# A nanobody against a BON domain protein

The starting design is a nanobody whose CDR1 and CDR3 rest on a helix of its target, a BON domain-containing protein from Streptomyces atratus, while CDR2 reaches from that helix to a neighbouring strand. All structures and binding outcomes here are computed, not measured.

Target: MHRSALLNAPIRDDAGIREEIESRILAEHFPSARNTIEVTVRNGVVNVSGRIAEADVPRLLAAVEAIDDVTEVVDHLNTVTG

Starting nanobody: QVQLQESGGGLVQAGGSLRLSCKASGIPEKIYNETWYRQAPGKERELVALIGKKRSSRTVDSVKGRFTISRDNVQNTVYLEMNNLKPEDTAVYYCNALVLDDNDYYWGQGTQVTVSS

Structure prediction before any mutation:
């Protein structure tokens, strides 16, 4: 469903936000965590969970928060060494 | 460029409290998150707490319930309130800011926290 076909919906809905996180952010910049991170989005609120290296946490959260339509990020990540 | 200035460290007895401050200047509007790290003698630097622009925040398990991170966006200052301090909290505490550009991390000079038993 294209954004132009939903005149009463925001430009980037929850599904679009989730897809950007999974297909662009995780796949391109965090490939080792791609399969261990779960992302849910509801009303612009992003919940991130799963396993990630501690050193990657600041960059992941910053990248998610940089998405304009994201209003809040809830961090349930479990950090691992390495 | 971002400059960070830490303050609030010192000597405190076990069970006591301290409030660390990290004031950002330069281009603080480009900061995406601030992180407090600490490094005890002979140990690796470790993340303690993080606060982001959009209500993301976390503290590590060893300080959960005792340390609170917060931000004053008017003053561009991040605080680490440390309660019920223990000798194992003794370390140099560093403020770090991430500018989401191409992995630009900015560090303060550190502030010593010493907790006596």
């Amino acid at each position: 469903m294209h954004r132009s076909a939903l005149l009463n919906a925001p430009i980037r809905d929850d599904a679009g936000i989730r897809e950007e996180i999974e297909s662009r952010i995780l796949a391109e910049h965090f490939p080792s965590a791609r399969n261990t991170i779960e992302v849910t989005v509801r009303n612009g609120v992003v919940n991130v969970s799963g396993r990630i290296a501690e050193a990657d946490v600041p960059r992941l959260l910053a990248a998610v928060e940089a998405i304009d339509d994201v209003t809040e990020v809830v961090d349930h990540l479990n950090t691992v060494t390495g | 460029q971002v400059q960070l200035q830490e303050s609030g460290g010192g000597l405190v007895q076990a069970g006591g409290s301290l409030r660390l401050s990290c004031k950002a200047s330069g281009i603080p509007e480009k900061i995406y998150n601030e992180t407090w790290y600490r490094q005890a003698p002979g140990k690796e630097r470790e993340l303690v707490a993080l606060i982001g622009k959009k209500r993301s925040s976390r503290t590590v398990d060893s300080v959960k319930g005792r340390f609170t991170i917060s931000r004053d966006n008017v003053q561009n200052t991040v605080y680490l309130e440390m309660n019920n301090l223990k000798p194992e909290d003794t370390a140099v505490y560093y403020c770090n800011a991430l500018v989401l550009d191409d992995n630009d991390y900015y560090w303060g000079q550190g502030t010593q926290v010493t907790v006596s038993s």

Numbering is sequential along each chain, with no antibody scheme. Mutations are always in the nanobody, and each variant is compared with the reference, the best design so far.

## CDR2 and its neighbours

Q: Thr35 grazes target Pro58, and Leu50 packs against target Pro58 and Leu61. Is isoleucine in place of both good or bad for predicted binding?

A: Bad. Both isoleucines meet Pro58, but position 50 trades Leu61 for target Val57, and binder Asn33 stops packing on Pro58. The branched side chains may fit less well.

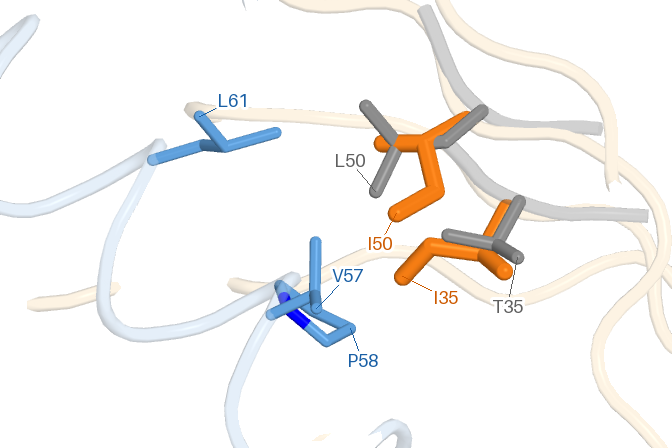
Isoleucines in place of Thr35 and Leu50 near target Val57, Pro58 and Leu61, with old side chains gray, new ones orange and the target blue. These views use one predicted model apiece and draw its polar contacts as dashes; the discussion ignores those that don't recur across predictions.

Q: Ser57 only brushes target Asp75. Can isoleucine in its place be regarded as beneficial?

A: Yes, it is predicted to help, and the variant becomes the reference. Isoleucine hardly touches Asp75 either, so contacts do not explain the gain.

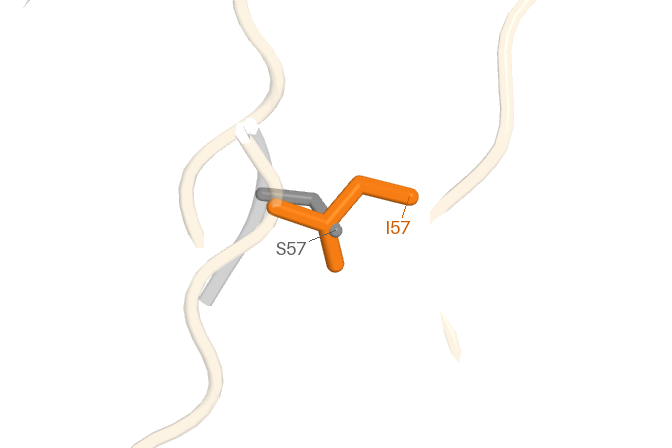
Isoleucine in place of Ser57, with no target residue near enough to draw.

Q: Gly52 skims target Glu65, and Leu100 rests on target Ala62. Would a variant with aspartate in place of Gly52 and alanine in place of Leu100 beat the reference?

A: Probably not; it is predicted to fall far short, with no reliable placement on the target. Crowding or repulsion near Glu65 could contribute, as could lost packing.

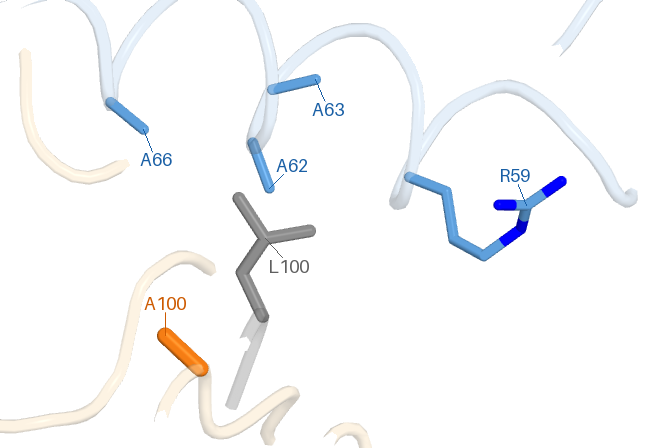
Alanine in place of Leu100, overlaid on the reference pose near target Ala62 and Ala63.

Q: Tyr32 lies against target Ala62, Glu65 and Ala66. Good or bad: glycine in place of Tyr32, with lysine in place of Gly52, beside Glu65?

A: Very bad, the prediction says, and no convincing complex forms. Lysine complements Glu65 in charge, so space may be the problem, though the missing tyrosine could also matter.

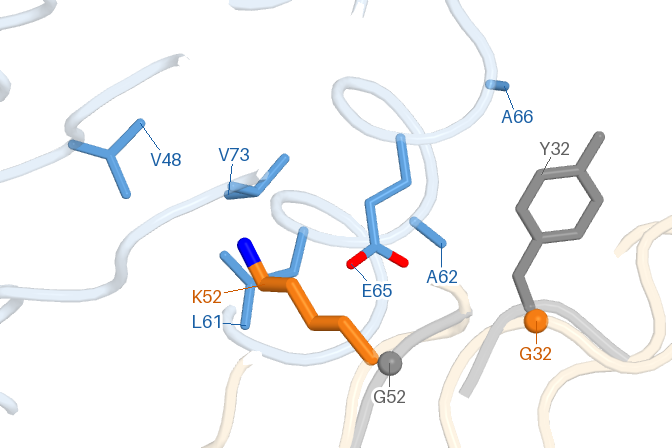
Glycine in place of Tyr32 and lysine in place of Gly52, overlaid on the reference pose near target Ala62, Glu65 and Ala66.

Q: Ser56 hydrogen-bonds to target Glu65 and packs on target Val73. Is tyrosine in its place beneficial, together with glutamine in place of the neighbouring Gly52?

A: No, the pair is predicted to be highly detrimental, leaving the pose uncertain. Both add bulk where CDR2 probably has little room.

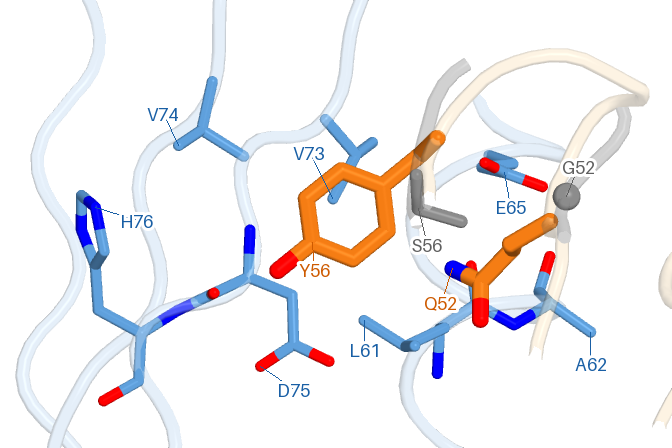
Glutamine in place of Gly52 and tyrosine in place of Ser56, overlaid on the reference pose near target Glu65 and Val73.

## The loops along the target helix

Q: Leu98 covers target Pro58, Arg59 and Ala62. Would tyrosine in its place, with threonine in place of the Glu65-bonded Ser56, beat the reference?

A: Most likely, yes, and both mutations are carried forward. Threonine keeps serine's bonds and packing, tyrosine lies on Arg59 and Ala62, and binder Leu47 gains a backbone hydrogen bond to target Glu54, although binder Lys54 loses some contacts. A retained hydroxyl and a broad ring plausibly suit these sites, but neither is tested alone.

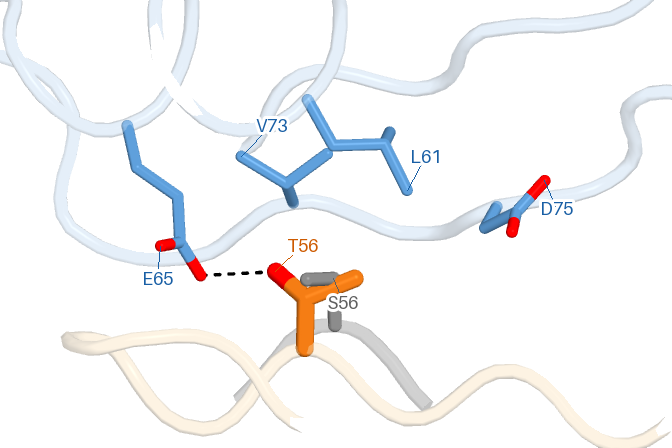
Threonine in place of Ser56 near target Glu65 and Val73.

Q: Lys53 bonds through its backbone to target Glu65, and Tyr98 packs on target Arg59 and Ala62. Good or bad: serine in place of Lys53 and phenylalanine in place of Tyr98?

A: Bad, by prediction. Serine adds a hydrogen bond to Glu65 and phenylalanine reaches target Pro58, but binder Ile31 takes over from Tyr32 on the helix. That shift, or losing a positive charge near Glu65, may outweigh the additions.

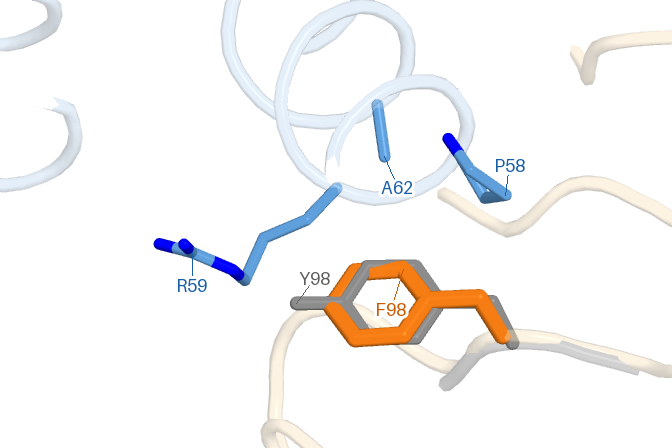
Phenylalanine in place of Tyr98 near target Pro58, Arg59 and Ala62.

Q: Tyr32 packs on target Ala62 and Ala66, while Arg55 now hardly meets target Glu65. Can aspartate in place of Tyr32 and glycine in place of Arg55 be regarded as beneficial?

A: Yes, binding is predicted to improve, and this becomes the reference. Asp32 forms a salt bridge with target Arg3, though binder Lys53 also nears that positive charge, and binder Leu100 reaches target Met1. Gly55 makes little contact but may ease the loop's turn. Either mutation could be responsible.

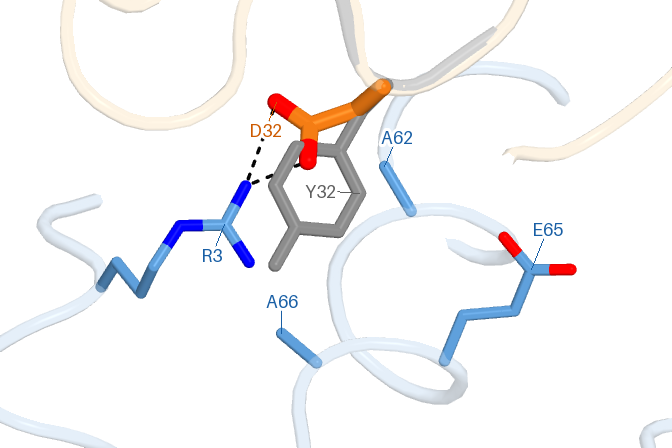
Aspartate in place of Tyr32 near target Arg3, Ala62 and Ala66.

Q: Gly52 still barely meets target Glu65. Would asparagine in its place, alone, beat the reference?

A: Probably not; predicted binding is far worse. Asparagine packs on and hydrogen-bonds to target Leu61 and Glu65, but binder Lys54 loses its bond to target Ile67, and Leu100 leaves target Ala62. Every replacement of Gly52 fares badly, suggesting that a side chain here disturbs the fit.

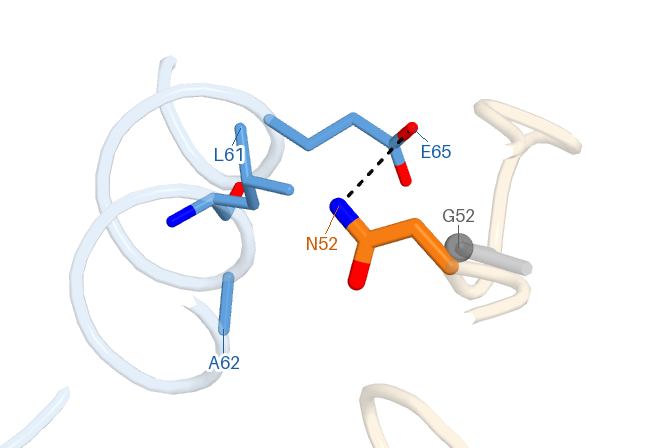
Asparagine in place of Gly52 near target Leu61, Ala62 and Glu65.

## CDR3 and the surrounding contacts

Q: Asp101 holds target Arg3 through packing, a salt bridge and a hydrogen bond to its backbone. Good or bad: glutamine in its place?

A: Neither, in the prediction, so the reference stays. Glutamine finds no stable partner, and binder Asp32 also releases Arg3. The bridges may be worth little, or relief of the Lys53 repulsion may offset their loss.

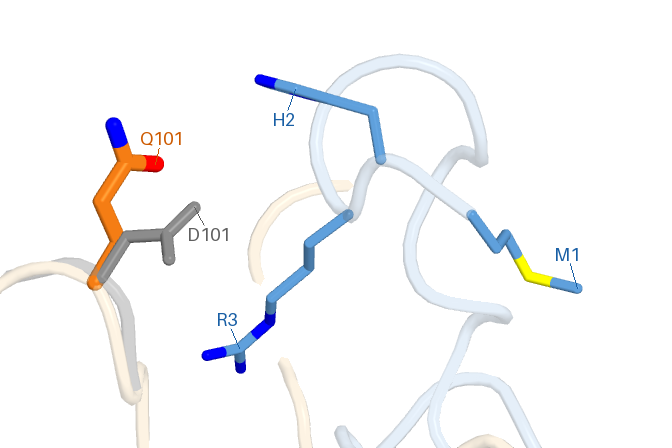
Glutamine in place of Asp101 near target Met1, His2 and Arg3.

Q: Asn33 packs on target Pro58 and hydrogen-bonds to its backbone, while Ile57 grazes target Asp75. Are aspartate in place of Asn33 and leucine in place of Ile57 beneficial?

A: No, they are predicted to be severely detrimental, with no dependable pose. Aspartate cannot donate a hydrogen bond to the proline's carbonyl, making it the likelier cause.

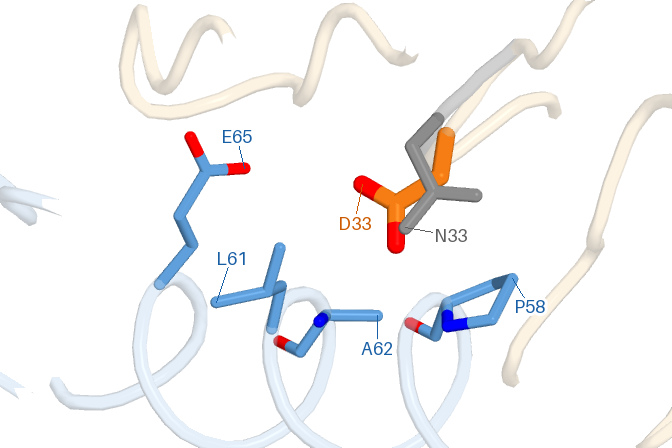
Aspartate in place of Asn33, overlaid on the reference pose near target Pro58 and Leu61.

Q: Tyr98 spans target Pro58, Arg59 and Ala62, and Asp101 pairs with target Arg3. Would leucine in place of Tyr98 and arginine in place of Asp101 beat the reference?

A: Probably not; they are expected to be even. Leucine keeps Pro58 and Arg59, while the Arg3 bridges vanish. Those bridges again look dispensable.

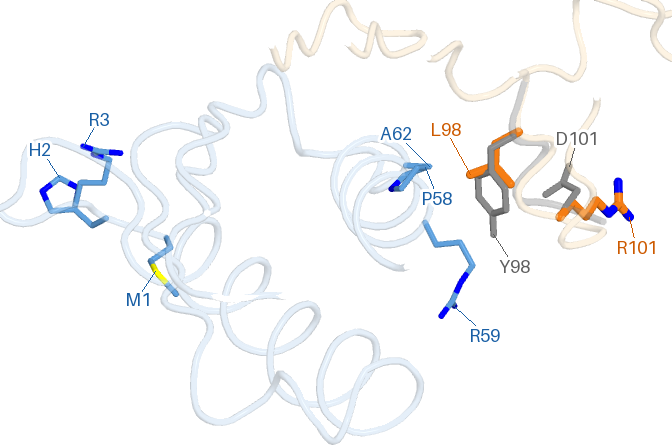
Leucine in place of Tyr98 and arginine in place of Asp101 near target Arg3, Pro58 and Arg59.

Q: Starting from those same contacts, is phenylalanine in place of Tyr98, with arginine in place of Asp101, good or bad?

A: Neither; predicted binding is about the same. Phenylalanine keeps tyrosine's packing, and arginine makes no lasting contact. The hydroxyl seems unnecessary, which casts suspicion on Ser53 in the earlier phenylalanine variant.

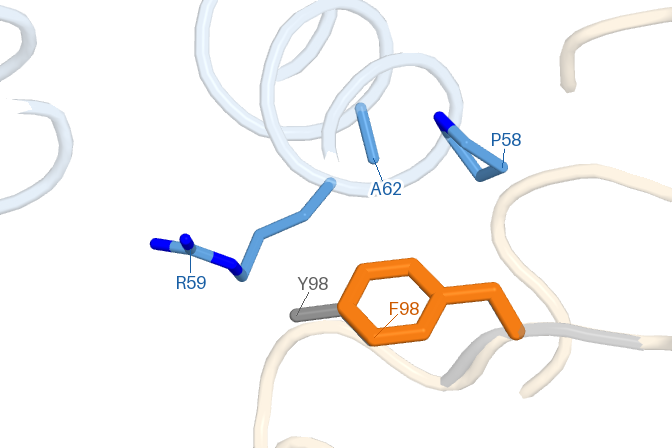
Phenylalanine in place of Tyr98 against target Pro58, Arg59 and Ala62.

Q: Gly55 and Ile57 barely reach target Glu65 and Asp75, respectively. Can asparagine in place of Gly55 and serine in place of Ile57 be considered beneficial?

A: No, they are predicted to be detrimental. Neither engages the target appreciably. Serine reverses an earlier gain, perhaps through loop shape.

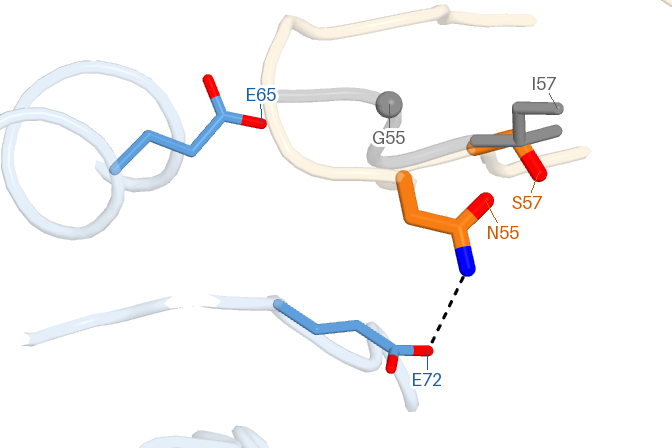
Asparagine in place of Gly55 and serine in place of Ile57, with target Glu65 and Glu72.

Q: Leu100 packs on target Met1, Ala62 and Ala63, while Tyr105 skims target Ala55, Pro58 and Arg59. Would valine in place of Leu100 and aspartate in place of Tyr105 beat the reference?

A: Probably not; the prediction falls short. Valine touches only target Ala62 and Ala66, aspartate finds no steady partner, and binder Asn33 stops packing on Pro58. The smaller side chains may cover the helix less well.

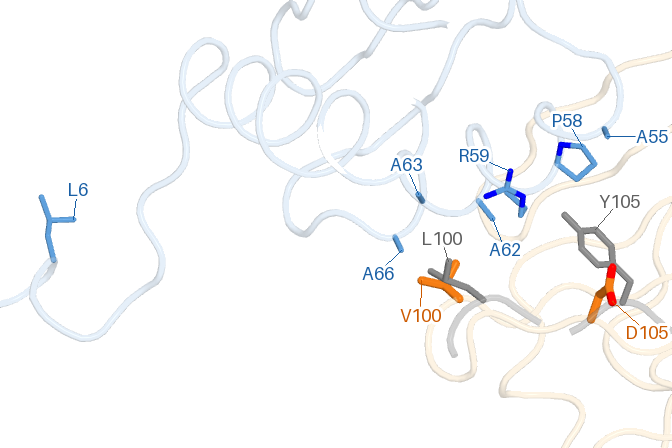
Valine in place of Leu100 and aspartate in place of Tyr105 near target Arg59, Ala62 and Ala66.

## CDR2 at the target strand

Q: Thr56 hydrogen-bonds to target Glu65 and packs on target Val73. Good or bad: arginine in its place?

A: Bad, as modelled. Arginine forms a salt bridge with Glu65, but binder Lys53 and Lys54 lose their backbone bonds to it. The long side chain apparently disrupts a better arrangement.

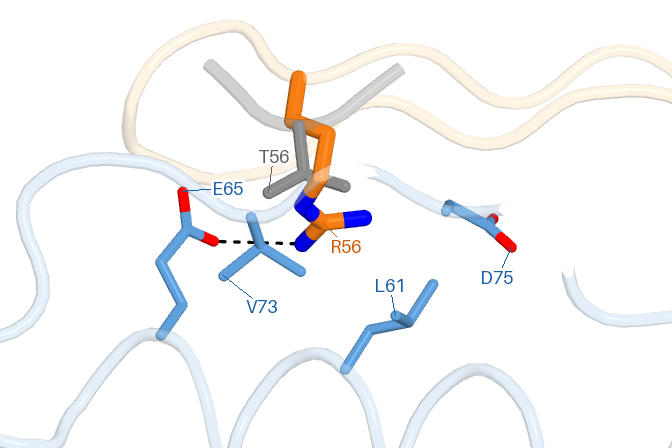
Arginine in place of Thr56 near target Leu61, Glu65 and Val73.

Q: Binder Arg58 forms a salt bridge with target Asp75 and bonds to the backbone of target Leu77, while Asp101 pairs with target Arg3. Are leucine in place of Arg58 and glutamate in place of Asp101 beneficial?

A: No, predicted binding worsens. Leucine merely packs on Asp75, and glutamate does not hold Arg3. Since other replacements of Asp101 appear harmless, losing Arg58 is the likelier cause.

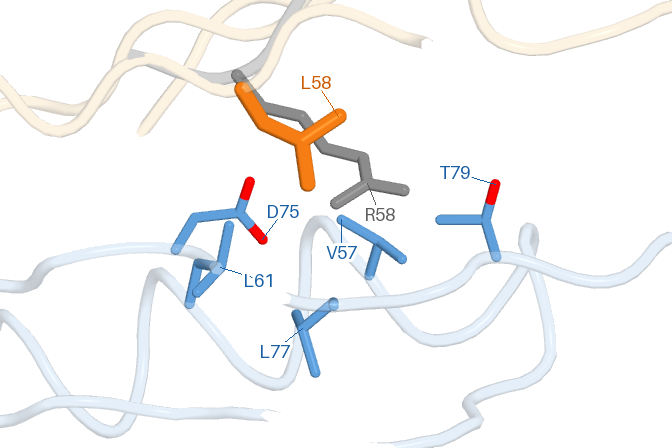
Leucine in place of Arg58 near target Asp75 and Leu77.

## What the target wants

The best design carries Asp32, Gly55, Thr56, Ile57 and Tyr98. Its interface is modelled with confidence, and it is predicted to bind far better than the start.

Final nanobody: QVQLQESGGGLVQAGGSLRLSCKASGIPEKIDNETWYRQAPGKERELVALIGKKGTIRTVDSVKGRFTISRDNVQNTVYLEMNNLKPEDTAVYYCNAYVLDDNDYYWGQGTQVTVSS

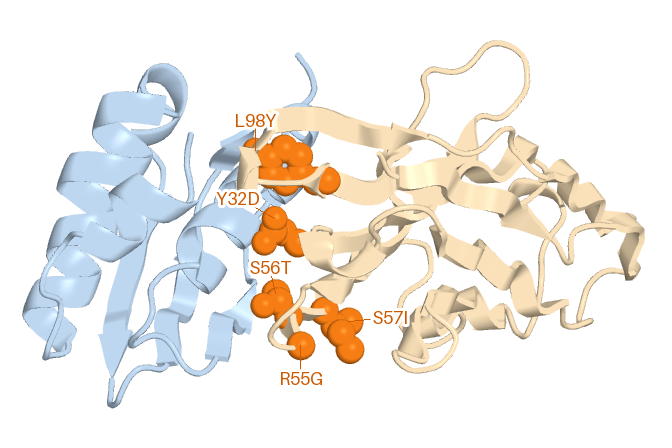
The final complex, with the target pale blue, the nanobody pale orange and mutated side chains as orange spheres.

The predictions favor a close-fitting CDR2 around target Glu65, with glycine at 52, backbone hydrogen bonds from Lys53 and Lys54, and a small hydroxyl side chain at 56. Isoleucine is preferred to serine at 57, and arginine at 58 appears to suit target Asp75.

On the target helix, they favor a hydrogen-bond donor at binder position 33 and nonpolar cover from Leu50, Leu100 and a ring or leucine at 98. Salt bridges to target Arg3 appear optional. They argue against any side chain at 52, bulk at 56 and probably negative charge at 33, and against new contacts that cost the backbone bonds to Glu65.